# Substitutions in an antibody Fv against HigB

The target is the mRNA interferase HigB from Acidithiobacillus.

Target sequence: MRVIAVSMLRDFWKLHPSAELPLRAWYGEVVNATWTQPADIKAQYPSAGVLKNRRVVFNIKGNDYRLIVAVSYKLQIIYVKFAGTHKDYDAVDADTVDIS

Starting Fv, with heavy and light chains each numbered sequentially: VH: EVQLVQSGAEVKKPGESLKISCKGSGYTSTVFAIGWVRQMPGKGLEWMGIIIAVDGYTRYSPSFQGQVTISADKSITTAYLQWSSLKASDTAMYYCARVSIRGGVLLDYWGQGTLVTVSS VL: DIVMTQTPLSSPVTLGQPASISCRSSQSLVGSSGTSYLSWLQQRPGQPPRLLIYKASTRASGVPDRFSGSGAGTDFTLKISRVEAEDVGVYYCMQGLDGHITFGGGTKVEIK

Co-folded model of the target and the binder:
């Protein structure tokens, strides 16, 4: 699948260096993935949360960070909507947040 | 089950080049991040560095920066550790390990090791 | 670098008795979630290392429950409740905070 925009991941790990390797690895798995439904994501990422509005939240580096994406299964595109600490995540509406 | 299979043992002379491999197999997804670990005879474990194969991103331990090259093939199924000019002090066991991203940064699957012997 | 210090260097143990291994890090291993990112590895004689414990106290798949990890921050302990012959080997603590991995010096467990 394609990831839009990778620059949001780079901007995030500039502020949080411990996120760089986990996010690069996540990016690598996603660009090689061909997910067609939320169950495919849950099979590969059992701790991921399926949200409203075709969104998914991933745990990055254990519980330290949250990554929220919107998924177009038809277009095979993942849109990055939010990256933050678990505390930042608790302060946003995960179904609507968009920091892109 | 994820398995990492390394190339066979090597006997070399100082100044020779060497490239050893680590091939991932038996997984439902491609292996995306591989680390290399040195263990000198009778000694502990030393971190050498990591490659994330999708973009070729490498990060070396300061002790190994400029001493070795870590690379991967485009299929992201095989990682390599390479010396341009071996020294007798490079005699060691070399392990590859998968760097897991889901539970934090940890080494959850290990190759069997490649023994490298460098002697005149 | 985060320095990992293990004690003891060698732990001779009678079969069926407990063993305890300590690891201290030069810096806190606590992430933003409060999790301590400390792992324990086992290396049996002539074998590659094997992951035993991660996140200080979580057993890896297939690891017997006689292995337990505890501690937080900078001080960690691996315990074997009853040592078996197959537990002989060298045990390492490991950290990967910020992606630069460092290992403890190792603790040899052997049967006396």
């Amino acid at each position: 699948m394609r990831v839009i925009a990778v620059s949001m991941l780079r901007d995030f790990w500039k502020l949080h260096p411990s996120a760089e390797l986990p996010l690069r690895a996540w990016y690598g798995e996603v660009v090689n993935a061909t997910w067609t439904q939320p169950a495919d994501i849950k099979a590969q990422y059992p701790s991921a949360g399926v949200l409203k509005n075709r969104r998914v939240v991933f745990n990055i580096k254990g519980n330290d960070y949250r990554l929220i994406v919107a998924v177009s299964y038809k277009l095979q595109i993942i849109y990055v909507k939010f990256a933050g600490t678990h505390k930042d995540y608790d302060a946003v509406d995960a179904d609507t947040v968009d920091i892109s | 089950e994820v398995q990492l299979v390394q190339s066979g043992a090597e006997v070399k002379k100082p100044g020779e080049s060497l490239k050893i491999s680590c091939k991932g197999s038996g997984y439902t997804s491609t292996v995306f991040a591989i680390g290399w670990v040195r263990q000198m005879p009778g000694k502990g474990l030393e971190w050498m560095g990591i490659i994330i194969a999708v973009d070729g991103y490498t990060r070396y331990s300061p002790s190994f920066q400029g001493q070795v090259t870590i690379s991967a093939d485009k299929s992201i199924t095989t990682a390599y550790l390479q010396w341009s000019s071996l020294k007798a002090s490079d005699t060691a066991m070399y392990y590859c390990a998968r760097v897991s991203i889901r539970g934090g940064v940890l080494l959850d699957y290990w190759g069997q090791g490649t023994l490298v012997t460098v002697s005149s | 670098d985060i320095v990992m210090t293990q004690t003891p260097l060698s732990s001779p143990v009678t079969l069926g008795q407990p063993a305890s291994i300590s690891c201290r890090s030069s810096q806190s291993l606590v992430g933003s979630s409060g999790t301590s990112y400390l792992s324990w590895l086992q290396q049996r004689p002539g074998q590659p290392p094997r992951l035993l414990i991660y996140k200080a106290s979580t057993r890896a798949s297939g690891v017997p429950d006689r292995f337990s990890g505890s501690g937080a921050g900078t001080d960690f302990t691996l315990k074997i409740s009853r040592v078996e012959a197959e537990d002989v080997g060298v045990y390492y603590c490991m950290q990967g905070l910020d992606g630069h991995i460092t290992f403890g010096g190792g603790t040899k467990v052997e049967i006396k």

Every structure and binding effect described here is computed rather than measured.

## Light Y37A

Problem: How should light Y37A rank against the starting design?

Solution: Far below it in predicted binding. In CDR-L1, light Y37 lies against target K61 and D64, and hydrogen-bonds to D64 and the backbone of K61 and N63. Alanine has neither ring nor hydroxyl to do this, which probably explains the loss, although the candidate cannot be placed reliably on HigB.

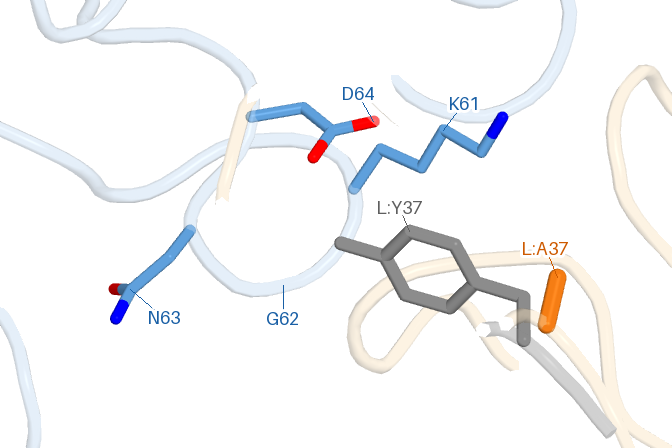
Light Y37A laid onto the earlier pose, with the old side chain gray, the new one orange and target K61, G62, N63 and D64 blue. Only one of the repeated predictions is pictured each time, with dashes for its possible hydrogen bonds; the text counts only contacts that most of the models share.

## Light G31A

Problem: What happens to predicted affinity with light G31A?

Solution: It falls steeply. This CDR-L1 glycine only grazes target D64, and the alanine candidate has no dependable pose. Direct contacts explain little, but the loop may need glycine's small size or backbone freedom.

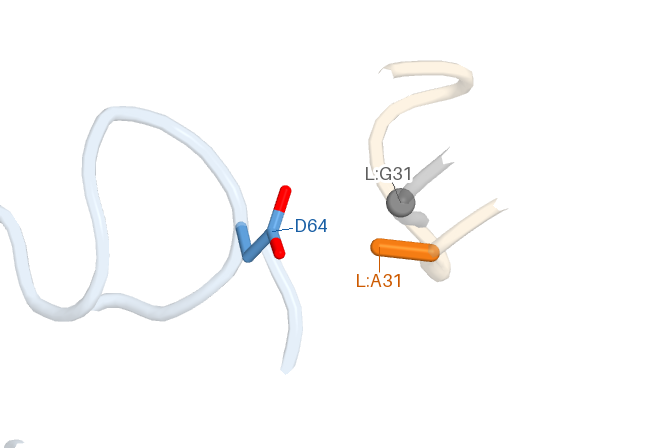
Light G31A beside target D64.

## Heavy R59H

Problem: Does heavy R59H damage predicted binding?

Solution: It does. In CDR-H2, heavy R59 forms a salt bridge with target E20 and rests against L21. Histidine is shorter and mostly uncharged, so it probably cannot keep that bridge, though its placement is uncertain.

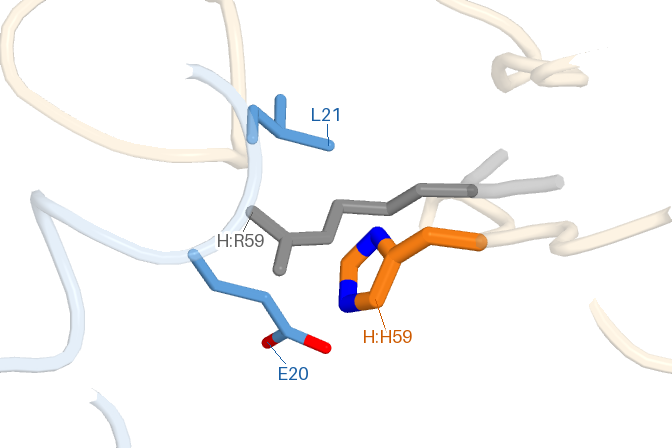
Heavy R59H with target E20 and L21.

## Light G31N

Problem: True or false: light G31N changes predicted binding very little.

Solution: False; it deteriorates sharply. The original glycine merely brushes target D64, yet asparagine leaves no convincing model of the complex. With a small nonpolar residue and a polar one both costly, the likely requirement is glycine itself.

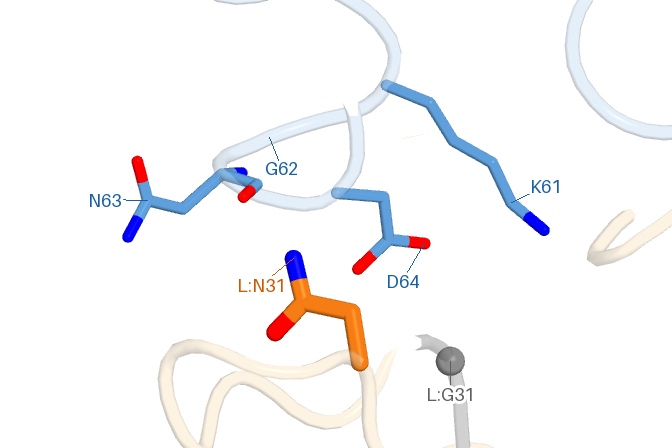
Light G31N near target K61, G62, N63 and D64.

## Heavy R102F

Problem: Where does heavy R102F rank against the working design, which is still the starting Fv?

Solution: Below it in predicted binding. In CDR-H3, heavy R102 makes a salt bridge with target E29, hydrogen-bonds to the Q44 backbone and leans on Y45. Phenylalanine could supply packing but neither polar interaction. That is a plausible cause, with no trustworthy pose to confirm it.

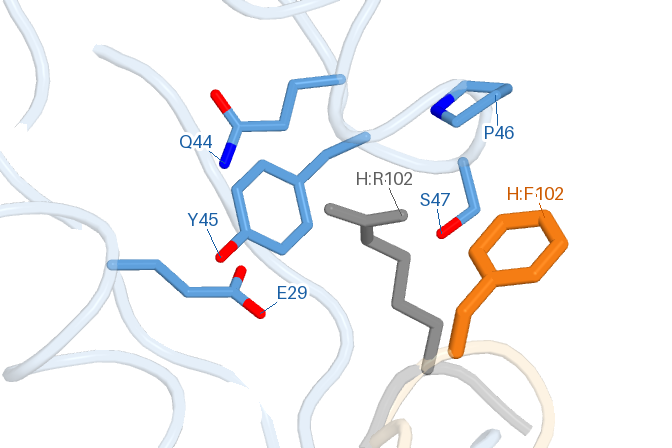
Heavy R102F with target E29, Q44 and Y45.

## Heavy I50F and light Y37V

Problem: How does predicted affinity respond to heavy I50F together with light Y37V?

Solution: It drops a long way. Heavy I50, in CDR-H2, scarcely reaches target L21, whereas light Y37 engages target K61, N63 and D64. The new contacts cannot be assigned with confidence. Losing the tyrosine is a reasonable suspect after light Y37A, but the two substitutions cannot be separated here.

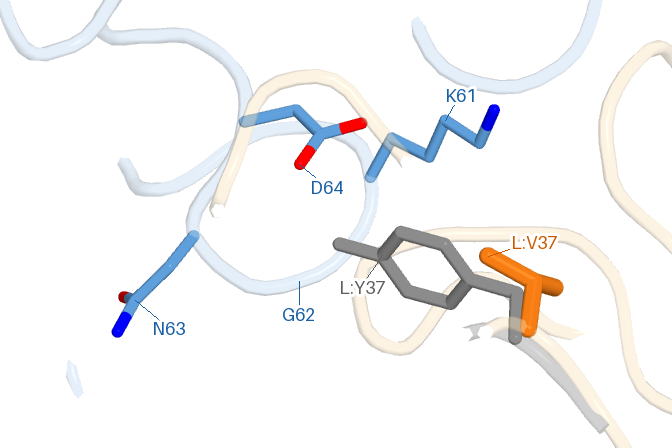
Light Y37V laid onto the earlier pose, with target K61, G62, N63 and D64.

## Heavy Y57I

Problem: Is heavy Y57I expected to harm binding?

Solution: Yes, severely. Heavy Y57, in CDR-H2, lies against L21 and R24 on a target helix. The candidate yields no reliable pose, but the result suggests that a branched hydrophobic side chain cannot stand in for tyrosine's broad, flat ring.

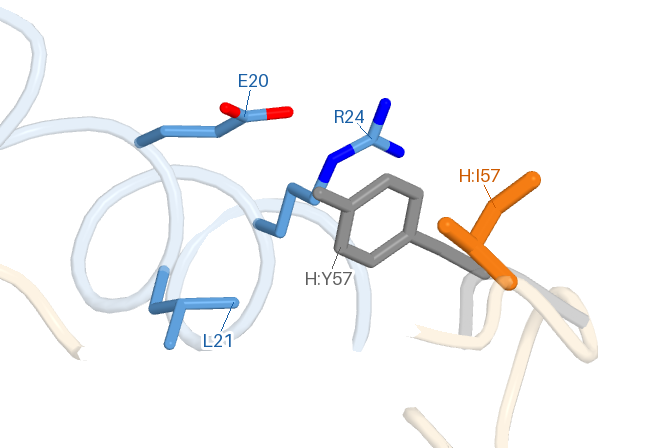
Heavy Y57I with target E20, L21 and R24.

## Light S32E

Problem: True or false: light S32E leaves predicted binding nearly unchanged.

Solution: False; it improves. The CDR-L1 serine hydrogen-bonds with target D64, through both its own backbone and the target's. Glutamate lies along target D64, Y65 and T85, while its backbone bonds to H86. No salt bridge appears, so longer reach may matter more than charge. Light S32E enters the working design.

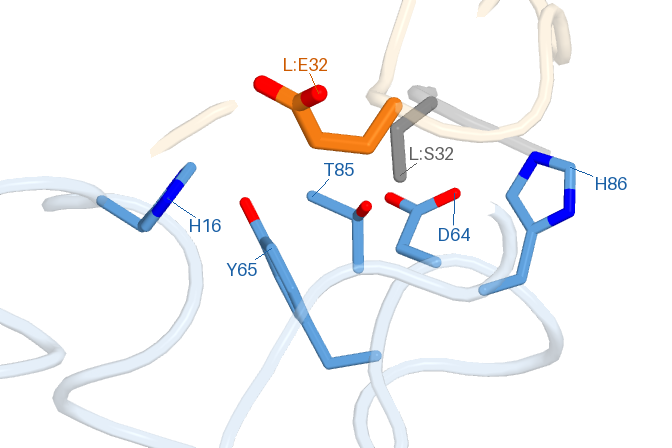
Light S32E with target H16, D64, Y65, T85 and H86.

## Heavy G103E

Problem: How should heavy G103E rank against the working design?

Solution: Above it in predicted binding. The CDR-H3 glycine just skims target G62, glutamate finds no lasting partner on HigB, and heavy I50 loses its packing against target L21. These contacts do not explain the gain. The substitution is carried forward.

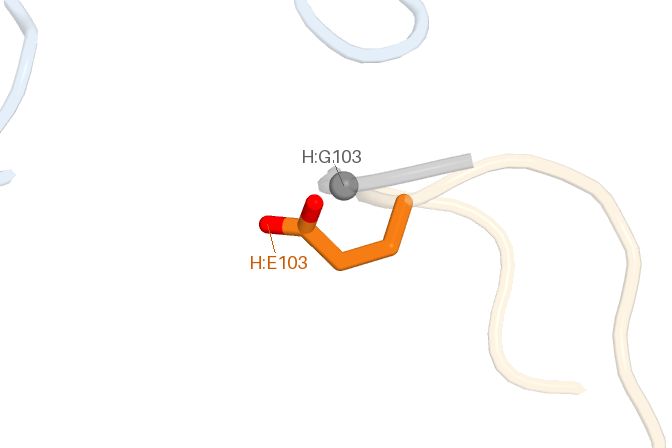
Heavy G103E, with no target residue close enough to be drawn.

## Heavy Y57Q

Problem: What change in predicted affinity follows heavy Y57Q?

Solution: A large fall. Glutamine keeps tyrosine's contact with target R24 but loses L21. Since polar glutamine and nonpolar isoleucine both fare badly, tyrosine's aromatic shape is probably what suits this helix.

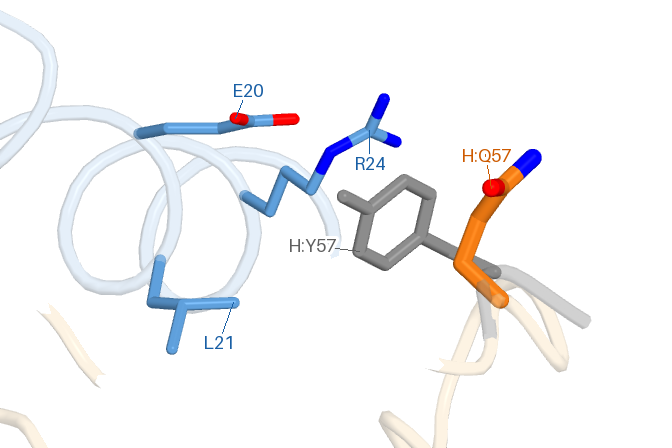
Heavy Y57Q with target E20, L21 and R24.

## Light S33Y

Problem: Does light S33Y weaken predicted binding?

Solution: No, it stays about level. In CDR-L1, tyrosine retains serine's packing against target N63 and its backbone hydrogen bond to D64. It trades the other D64 contacts for packing against target H86, while light E32 loses its backbone bond to that histidine. Gains and losses may cancel, and the working design keeps serine.

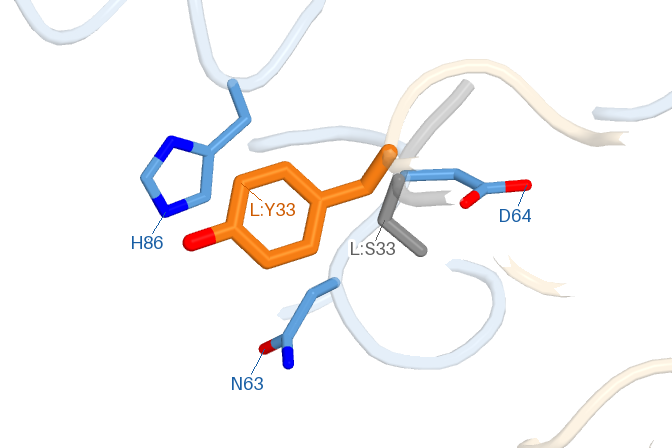
Light S33Y with target N63, D64 and H86.

## Heavy A33F and light L97E

Problem: True or false: combining heavy A33F and light L97E makes little difference to predicted binding.

Solution: False; it strengthens. In CDR-H1, heavy A33 has no stable target contact, whereas phenylalanine reaches target L21. In CDR-L3, light L97E exchanges a backbone hydrogen bond to target K61 for a salt bridge, and light D98 loses its contact with target S18. Added hydrophobic packing, charge pairing or both could be responsible. Both substitutions are kept.

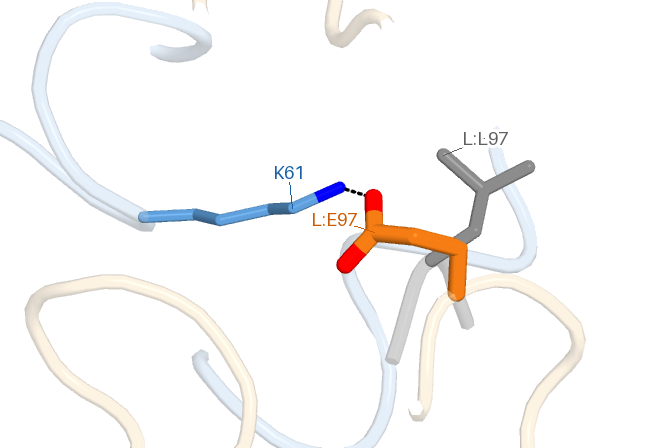
Light L97E beside target K61.

## Heavy R102M and light Y37N

Problem: Where does a candidate with heavy R102M and light Y37N rank against the working design?

Solution: Far below it in predicted binding. Methionine gives up arginine's bonds to target E29 and Q44. It keeps the Y45 contact and a backbone bond to G62, adds another to K61, and nestles against P22, W26 and I60.

Light N37 hardly reaches target K61 and D64, which tyrosine both covers and hydrogen-bonds. Heavy I101 also loses target A25, and light E32 its backbone bond to target D64. The new packing apparently cannot repay these losses, though neither substitution can be blamed alone.

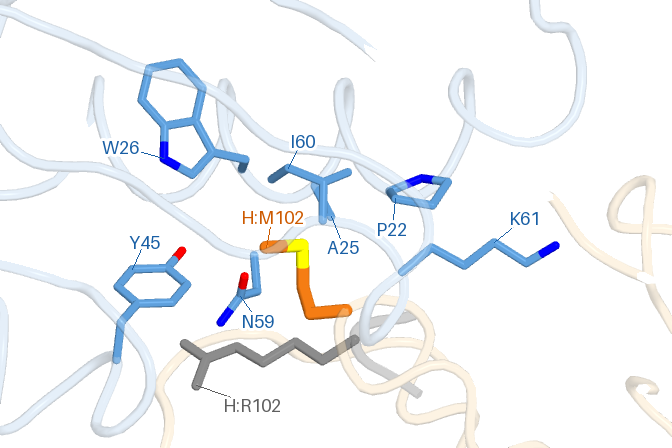
Heavy R102M with target P22, W26, Y45, I60 and K61.

## Heavy I101T

Problem: What does heavy I101T do to predicted affinity?

Solution: It raises it. This CDR-H3 position shifts from target P22 and A25 to L21 and P22, while heavy R59 loses contact with target L21. The smaller threonine may fit the helix more comfortably, but the contacts give no clear reason. It joins the working design.

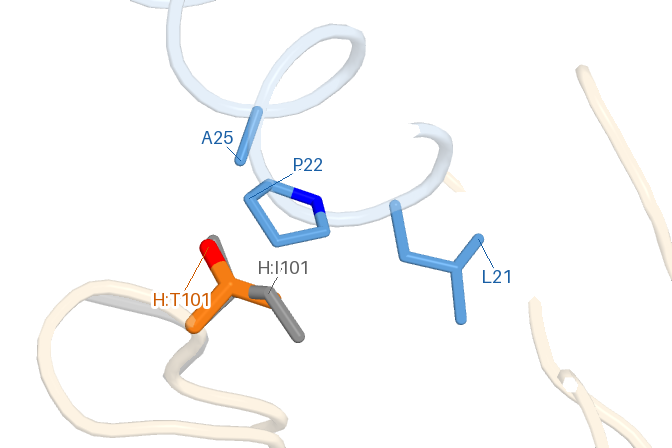
Heavy I101T with target L21, P22 and A25.

## Heavy I50E

Problem: Does heavy I50E impair predicted binding?

Solution: It does. Isoleucine and glutamate alike make only glancing contact with target L21, so the contacts leave this unexplained. A charge may be poorly tolerated in a position that holds a hydrophobic residue. Isoleucine stays.

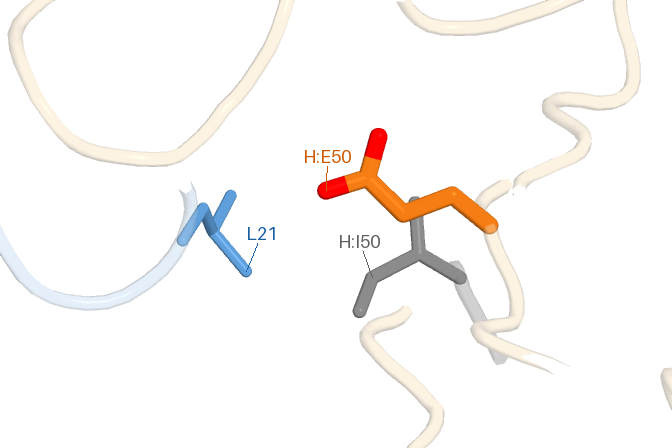
Heavy I50E near target L21.

## The final design

The best candidate carries light S32E and L97E with heavy A33F, I101T and G103E. It ranks far above the start in predicted binding, and its interface is modelled with confidence.

Final Fv: VH: EVQLVQSGAEVKKPGESLKISCKGSGYTSTVFFIGWVRQMPGKGLEWMGIIIAVDGYTRYSPSFQGQVTISADKSITTAYLQWSSLKASDTAMYYCARVSTREGVLLDYWGQGTLVTVSS VL: DIVMTQTPLSSPVTLGQPASISCRSSQSLVGESGTSYLSWLQQRPGQPPRLLIYKASTRASGVPDRFSGSGAGTDFTLKISRVEAEDVGVYYCMQGEDGHITFGGGTKVEIK

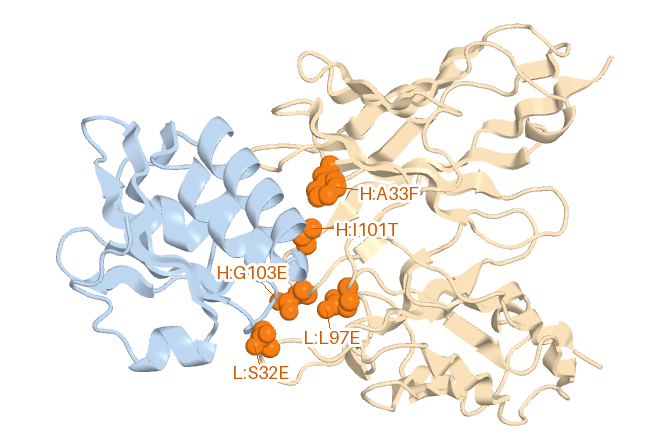
The final complex, with HigB pale blue, the Fv pale orange and side chains that differ from the start as orange spheres.

## What HigB wants from a binder

At the target loop from K61 to D64, the predictions favor a tyrosine at light 37 that both packs and hydrogen-bonds, glycine at light 31, and glutamate at light 32 reaching toward target Y65 and T85. Light 33 accepts serine or tyrosine.

Along the target helix, they favor tyrosine at heavy 57 against target R24 and a compact threonine at heavy 101 against target L21 and P22. Arginines at heavy 59 and 102 pair with target E20 and E29, respectively.

Heavy F33 on target L21 and A25, and light E97 opposite target K61, are supported only as a pair. Heavy E103 is favored without an evident contact.

The predictions argue against adding a side chain at light 31, replacing the tyrosines at light 37 and heavy 57 with smaller nonaromatic residues, giving up either arginine's salt bridge, or placing an acid at heavy 50.